Student: What surface does this nanobody cover on its target, a PTS EIIA type-4 domain-containing protein from Enterococcus?

The target sequence is: MKTGILLVSHSNLANGMKTATEFVAGEQKHFYAIGLDSSGIETFKKNLLLTLKQLENEVTNLIIICDIPSGSPGANALVLANETSLPTKVISGMNLALILELVLMRELKELDTLVADAINSAIASISILNLEDERENEDDCF

The starting nanobody, numbered sequentially rather than by an antibody scheme, is: QVQLQESGGGLVQAGGSLRLSCAASGNTGQIVMWGWYRQAPGKEREFVAAIMWFGSKAYADSVKGRFTISRDNAKNTVYLQMNSLKPEDTAVYYCASNRGNYWGQGTQVTVSS

This is the structural model for those sequences.
């Protein structure tokens, strides 16, 4: 099973997340980012269609991450992905911990577990930080 | 640069237990996933277990229920507790970061029947 990951967003958010992900995790195959920018919705749809056609030849299923619920990037990605042969899951909320879990663990877990764990990591990553927490964040091993 | 050093390997009878450690040093803030892999003589390296920085874990089917991965962030150390060992678990065990960006030198585990 090969899982593709497609980031879609307003503006450069998806591209920035892909760049940050690969800075940490190294280059990732079957991992694409498409932003809706001033080139307009028709250019976005064209790029999206080309990317989805490429993914159809590379992977057996697809995870789409969009930036916000009910936004144009996510809605158009879902519509066009449904026109492919790829079973697709769509996650709303662009978060670096989410994406790192998906790219690093996608070959190591069943898809439903992968998505649930990645969402939990995203939620856990959004917190108020203070300088003293570093000493209190030990793993519970032993 | 990240350096990984495994320890805790050895010879053990079937049914026994071992605990492997992997100490990380250098730019360890770049590590978001720790993994254990193993390679038996004449075989390809295979995945054993992984843990993400927020604690989610994955295991190969062959070790589920017998092996437990864990980590101590304050010590930059990851552990593999190996219980109910079988001769088939005999291999060199490698610690790796972020799906193999960095590898340790390996530690031998030998399980006698």
């Amino acid at each position: 099973m090969k899982t593709g990951i497609l980031l879609v967003s307003h503006s450069n958010l998806a591209n920035g997340m892909k760049t940050a992900t690969e800075f940490v995790a190294g280059e990732q195959k079957h991992f694409y980012a498409i932003g809706l920018d001033s080139s307009g919705i028709e250019t976005f749809k064209k790029n999206l269609l080309l990317t989805l056609k490429q993914l159809e030849n590379e992977v057996t299923n697809l995870i789409i991450i969009c930036d916000i619920p009910s936004g144009s990037p996510g809605a158009n990605a879902l519509v066009l992905a449904n026109e492919t042969s790829l079973p697709t899951k769509v996650i709303s909320g662009m978060n670096l911990a989410l994406i790192l879990e998906l790219v690093l663990m996608r070959e190591l877990k069943e898809l439903d577990t992968l998505v649930a764990d990645a969402i939990n990591s995203a939620i856990a990553s959004i917190s108020i930080l203070n300088l003293e927490d570093e000493r209190e964040n030990e793993d519970d091993c032993f | 640069q990240v350096q990984l050093q495994e320890s805790g390997g050895g010879l053990v009878q079937a049914g026994g237990s071992l605990r492997l450690s992997c100490a990380a040093s250098g730019n360890t803030g770049q590590i978001v996933m720790w993994g254990w892999y193993r390679q038996a003589p004449g075989k390809e390296r295979e995945f054993v277990a992984a843990i993400m920085w927020f604690g989610s874990k994955a295991y190969a089917d062959s070790v589920k229920g017998r092996f437990t991965i864990s980590r101590d962030n304050a010590k930059n150390t990851v552990y593999l507790q190996m219980n109910s060992l079988k001769p088939e678990d005999t291999a060199v065990y490698y610690c790796a970061s972020n799906r193999g960006n960095y590898w340790g030198q390996g530690t031998q585990v030998t399980v006698s029947s």

Tutor: It covers a mostly helical surface. Target V24, L100, L104, M105 and L108 form a hydrophobic patch, bordered by charged E101, E107, K109 and D117, with S121, A124 and S125 alongside. All three binder CDRs reach this surface. The structures and binding effects we discuss are a model's plausible estimates, not measurements.

Student: Taking the starting design as the reference, what does S56R in CDR2 do?

Tutor: Predicted binding is much weaker. Binder S56 hydrogen-bonds to target E101 and K109 and rests against D117. Arginine forms salt bridges with both acids and new hydrogen bonds, but it brings positive charge near K109, and binder F54 loses contact with target S121 and A124. Repulsion and bulk may outweigh the gains.

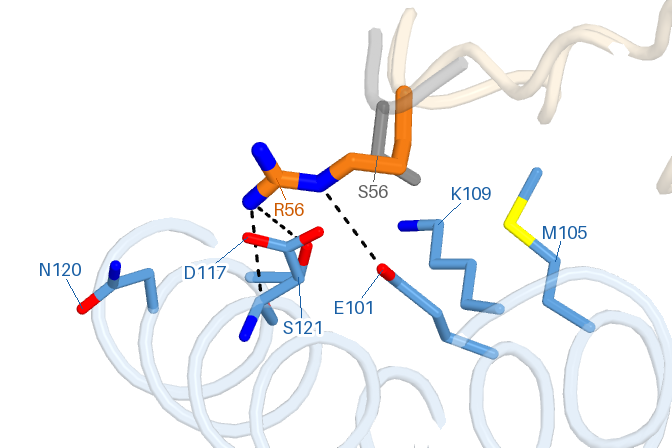
S56R is shown near target E101, K109 and D117, with the old side chain gray, the new one orange and target residues blue. These views use one predicted model apiece and draw its polar contacts as dashes; the text counts only contacts that most of the models share.

Student: What about S56N+N101S, in CDR2 and CDR3?

Tutor: Computed binding is essentially unchanged, so the reference stays. N56 keeps the hydrogen bond to target E101 and trades the one to K109 for bonds to S121 and the D117 backbone. A compact, neutral polar group seems acceptable here. Binder N101 only grazes target V24, A25 and G26, so serine gives up little by losing touch.

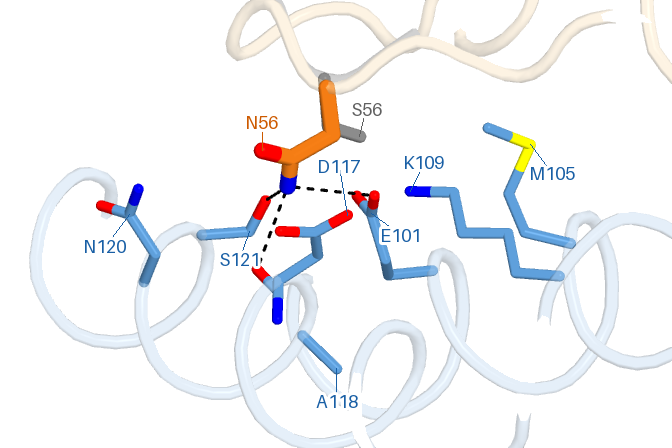
S56N is shown with target E101, K109, D117 and S121.

Student: How does F54N+S56T+R99Y fare, in those same loops?

Tutor: Predicted affinity decreases sharply. Binder F54 lies against target A97, S121, A124 and S125, and asparagine replaces that packing with hydrogen bonds to E101 and S121. T56 bonds to S121 instead of E101 and K109. Y99 loses arginine's salt bridge to target E107 and hardly reaches L104. Lost nonpolar contact is a plausible cause, but the swaps can't be separated.

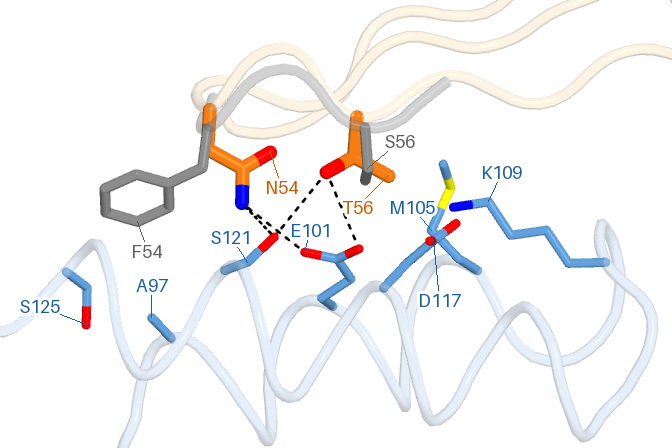
S56T and F54N are shown with target A97, E101, S121 and S125.

Student: And K57T, in CDR2?

Tutor: This swap is predicted to be harmless, with no clear gain, and it isn't kept. Binder K57 only brushes target M105 and K109. With threonine, its backbone hydrogen-bonds to K109, while binder S56 loses its own bond to that lysine, perhaps an even trade.

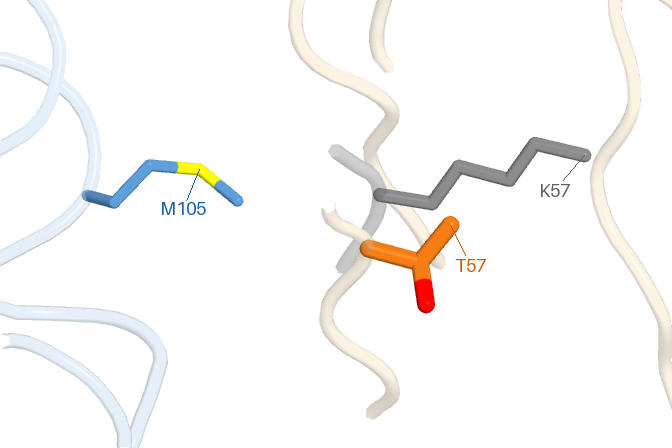
K57T is shown beside target M105.

Student: What happens with F54I+S56T+A58G, all in CDR2?

Tutor: Computed binding goes down a long way. I54 still meets target S121, A124 and S125 but misses A97, and T56 keeps only the contact with E101. Glycine removes the methyl group that binder A58 sets against target L108 and K109, and binder M33 loses L108 too. Thinner packing and a more flexible loop could both contribute.

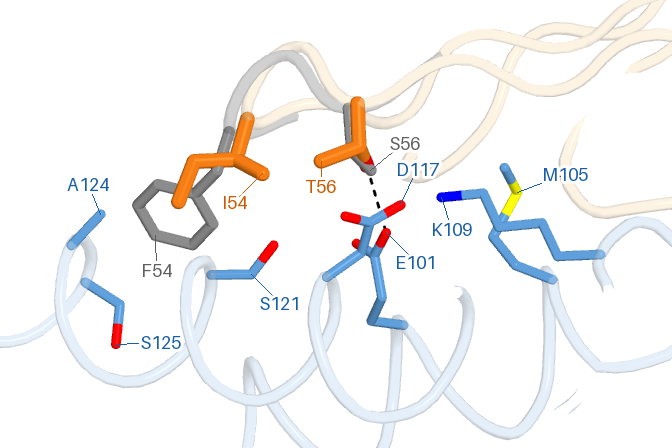
F54I and S56T are shown with target E101, S121, A124 and S125.

Student: How about M33A+S56Y+N101H, one swap in each CDR?

Tutor: The mutant is predicted to bind far more weakly. The model finds no reliable placement for it, so its contacts are unknown. Alanine shortens binder M33, which covers target L104, M105 and L108, while tyrosine puts a large ring in serine's polar niche. Either could hurt, and the histidine's part is unclear.

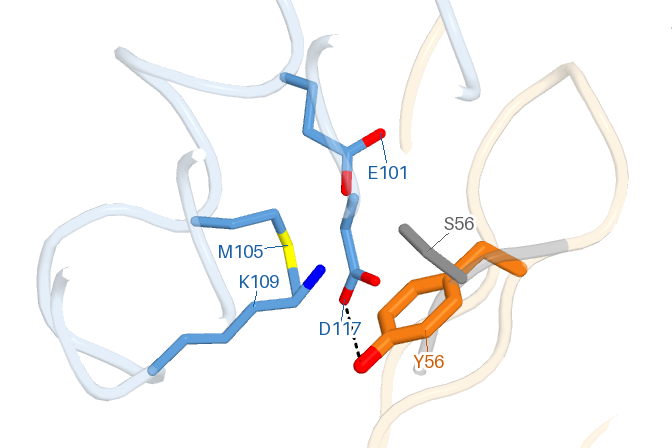
S56Y is shown with target E101, M105, K109 and D117.

Student: What comes of M33Q+R99K, in CDR1 and CDR3?

Tutor: Predicted binding is stronger, and this mutant becomes the reference. Q33 gives up target L108 but still lies against L104 and M105, and it adds a hydrogen bond to the L104 backbone. K99 preserves arginine's contact with L104 and salt bridge to E107, though it sits near positive R106. Binder N101 also gains a bond to the target A25 backbone. The backbone bonds may explain the gain, but neither swap is isolated.

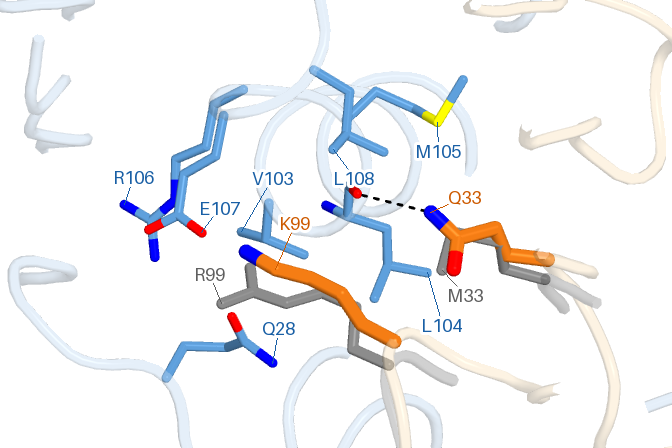
R99K and M33Q are shown with target L104, M105, R106 and E107.

Student: From there, what does G29M+Q33V+M52I do, in CDR1 and CDR2?

Tutor: It is predicted to be very harmful. V33 loses the backbone bond and scarcely reaches target L104. I52 touches target E101, L104 and M105 as methionine does, yet binder W53 loses A97, and F54 loses A124 and S125. Branching close to the backbone may shift the loop. Binder position 29 goes from grazing the target's tail to no lasting contact.

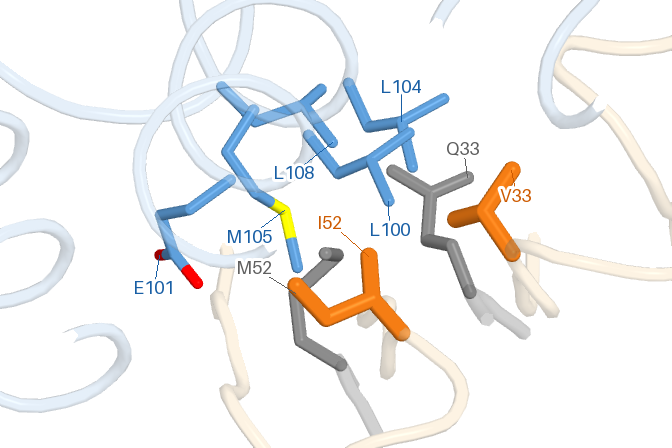
M52I and Q33V are shown with target L100, E101, L104 and M105.

Student: And F54N+K99A?

Tutor: Predicted affinity decreases. N54 offers a hydrogen bond to target S121 in place of the ring's broad packing. A99 loses the salt bridge to E107 and most contact with L104. Binder M52 gains target L100, but S56 loses D117. Both smaller side chains cover less of the target, which may be the cost.

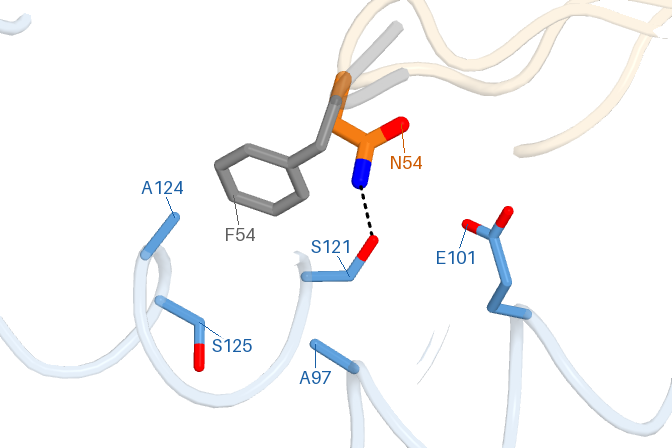
F54N is shown with target A97, S121, A124 and S125.

Student: What about W53L+S56W+N98V, across CDR2 and CDR3?

Tutor: Computed binding drops steeply, and the binder's position is too uncertain to read contacts from. In the reference, binder W53 leans on target A97 and F142, and N98 hydrogen-bonds to the V24 backbone. Leucine offers less surface, valine's side chain cannot hydrogen-bond, and tryptophan may crowd position 56. Any of these could matter.

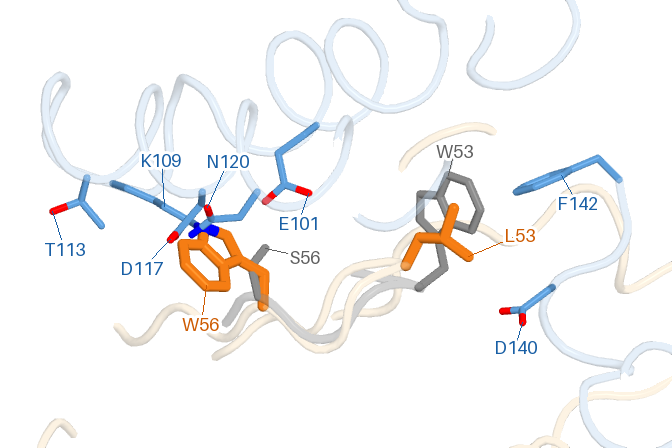
S56W and W53L are laid onto the reference's pose, with target E101, K109, D117 and F142.

Student: What does I31V in CDR1 change?

Tutor: Predicted affinity stays about level, and the reference is unchanged. Binder I31 has no persistent target contact, and valine merely brushes F142. Removing one carbon at the edge of the interface seems to matter little.

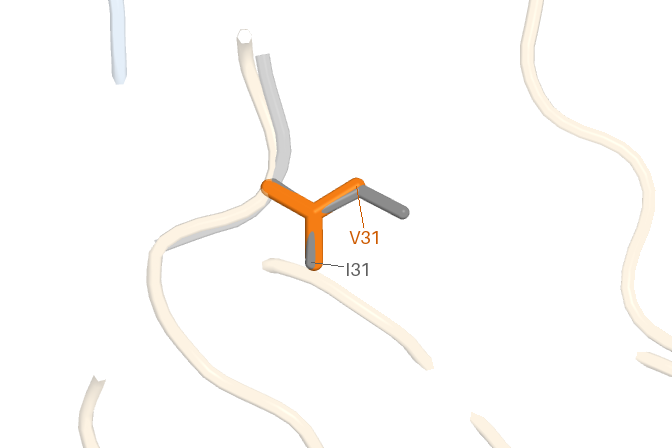
I31V is shown with no target residue close enough to be drawn.

Student: And K99N, in CDR3?

Tutor: The mutant is predicted to bind more tightly and becomes the reference. Asparagine gives up the salt bridge to target E107, but it stays against L104, hydrogen-bonds to that residue's backbone and removes the positive charge near R106. This swap stands alone, so it earns the credit. The backbone bond and relief from repulsion apparently outweigh the ion pair.

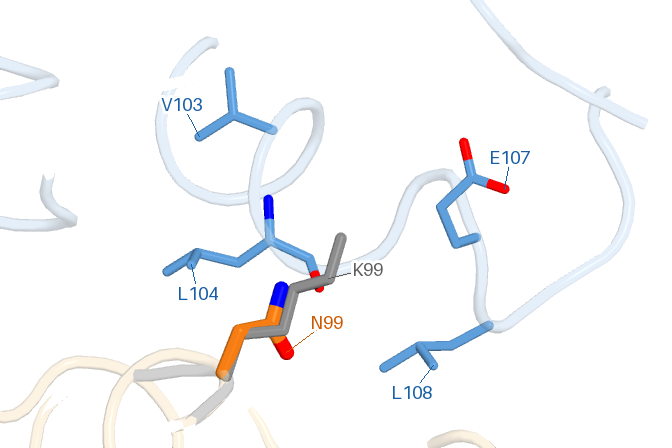
K99N is shown with target V103, L104, E107 and L108.

Student: How does G29N+F54P do?

Tutor: Predicted binding is weaker. Binder F54 spans target S121, A124 and S125, whereas proline reaches only S121 and constrains the CDR2 backbone. N29 loses glycine's faint contact with the target's tail, and S56 loses D117. Binder V32 and M52 gain target L104 and L100 respectively, evidently without making up the difference.

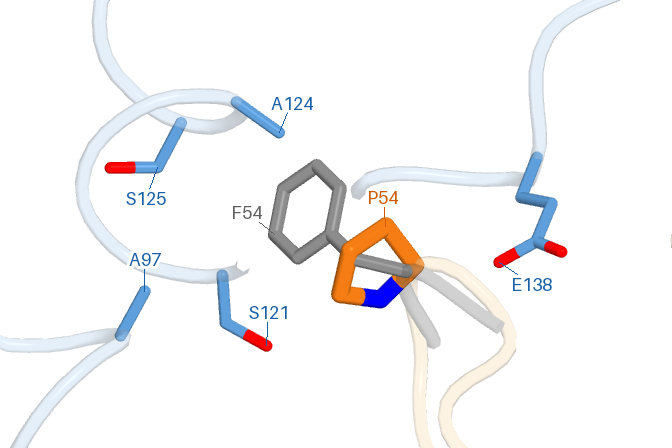
F54P is shown with target S121, A124 and S125.

Student: What about A58L, in CDR2?

Tutor: Predicted affinity decreases greatly. Leucine keeps alanine's contacts with target L108 and K109 and adds M105, while binder Q30 gains a bond to the F23 backbone. However, binder W53 loses target L100, and S56 loses D117. The larger side chain may wedge CDR2 out of its seat.

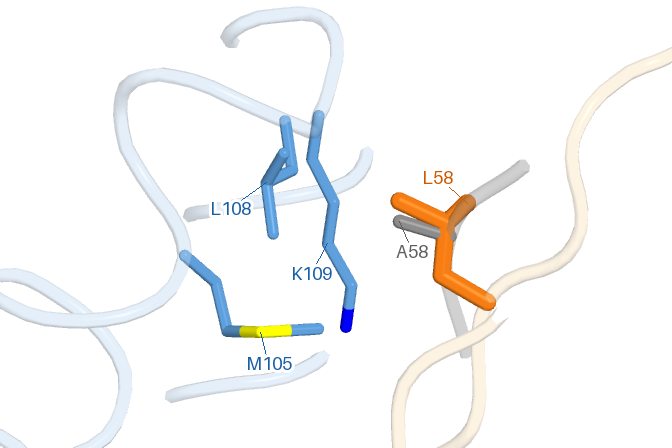
A58L is shown with target M105, L108 and K109.

Student: And M52Q+N99L, in CDR2 and CDR3?

Tutor: This pair is predicted to be strongly harmful. Q52 hydrogen-bonds to target E101 and keeps M105 but loses methionine's contact with L104. L99 touches L104 but cannot bond to its backbone. Binder Q33 and A50 also lose M105, and F54 loses A124. The pair seems to put polarity where packing is needed and remove it where a hydrogen bond helps, though each swap's share is unknown.

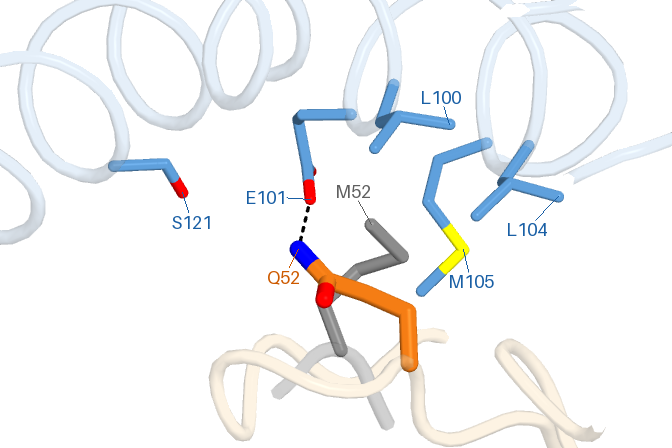
M52Q is shown with target L100, E101, L104 and M105.

Student: What happens with Q30N+I31V+F54L, in CDR1 and CDR2?

Tutor: Computed binding goes up, making this the new reference. Binder Q30 only skims target V24 and C141, whereas the shorter N30 settles against V24 and hydrogen-bonds to the F23 backbone. L54 keeps target S121 and S125 but lets go of A124, and binder M52 gains L100. V31 makes no steady contact and was neutral alone earlier, so the other swaps are likelier contributors, individually or together.

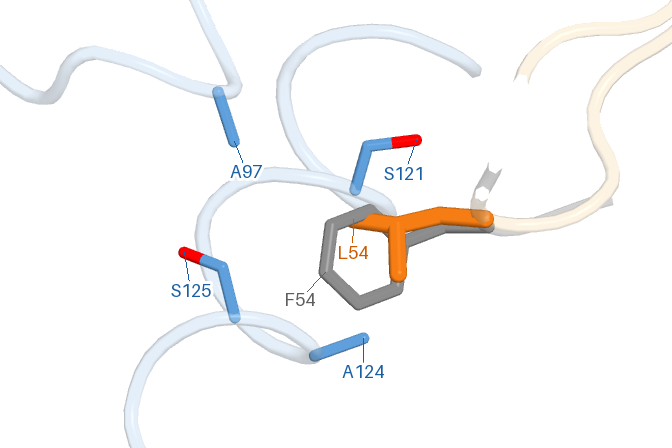
F54L is shown with target A97, S121, A124 and S125.

Student: How does A58F fare?

Tutor: Predicted binding is far weaker. The ring contacts target L108 and K109, as alanine does, but binder M52 loses L100, S56 loses D117, and the K57 backbone loses its bond to K109. New contacts from binder N30 to target F23 and from S56 to K109 don't compensate. As with leucine, bulk here appears to displace the loop.

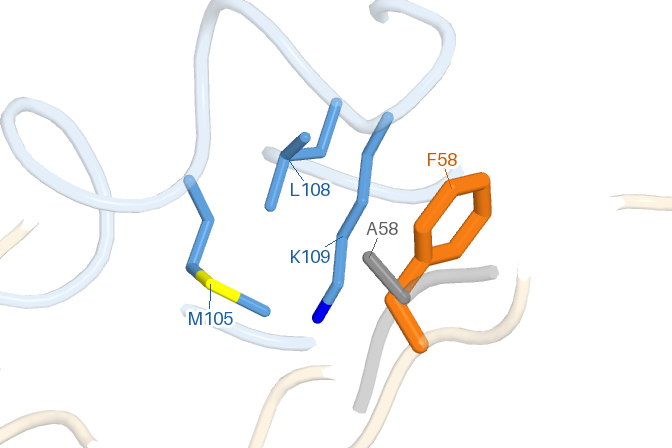
A58F is shown with target M105, L108 and K109.

Student: And Q33T+L54F+S56K?

Tutor: Computed binding goes down heavily, with no trustworthy binding geometry to inspect. Threonine is probably too short to reproduce binder Q33's bond to the target L104 backbone, and lysine could put positive charge near target K109, as arginine did. Phenylalanine occupied position 54 in earlier references, so it is a less likely culprit.

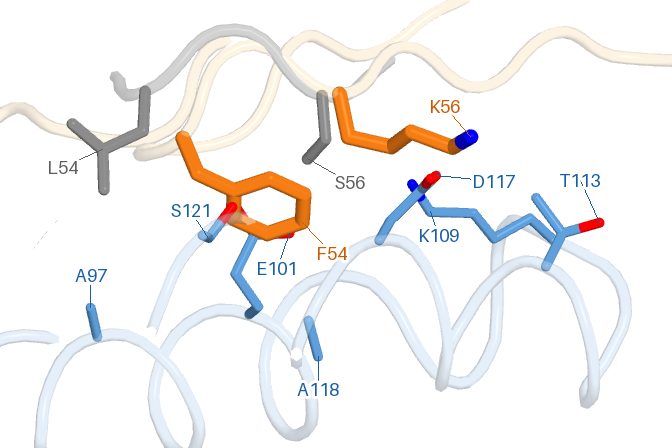
S56K and L54F are laid onto the reference's pose, with target A97, E101, K109, D117 and S121.

Student: Which design comes out best overall?

Tutor: The one carrying Q30N+I31V+M33Q+F54L+R99N relative to the start. It is predicted to bind much more tightly, and its modelled interface is confident.

Its sequence is: QVQLQESGGGLVQAGGSLRLSCAASGNTGNVVQWGWYRQAPGKEREFVAAIMWLGSKAYADSVKGRFTISRDNAKNTVYLQMNSLKPEDTAVYYCASNNGNYWGQGTQVTVSS

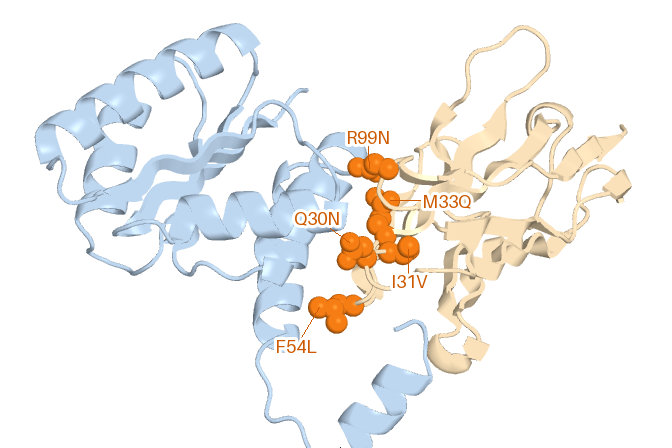
The whole final complex is shown with the target pale blue, the binder pale orange and side chains that differ from the start as orange spheres.

Student: So what does this target want from a binder?

Tutor: The predictions favor nonpolar cover for its hydrophobic patch, ringed by neutral amides that bond to its backbone. Binder M52 covers target L100, L104 and M105, supported by V32 on V24, W53 on A97 and L100, and F47 and A50 on L108 and M105 respectively. Around them, binder Q33 and N99 bond to the backbone of target L104, and N30, N98 and N101 to those of F23, V24 and A25.

In CDR2, the predictions favor leucine or phenylalanine at 54 against target S121 and S125, serine or asparagine at 56 beside E101, and alanine at 58 against L108 and K109. Binder positions 31 and 57 tolerate the swaps tried.

The clearest things to avoid are arginine at 56 and bulk at 58. Other large residues at 56, short ones at 33, asparagine or proline at 54 and replacements for M52 also look unfavorable, though only in combined mutants. Here, an added contact or salt bridge can come with weaker predicted binding when neighboring residues lose their fit.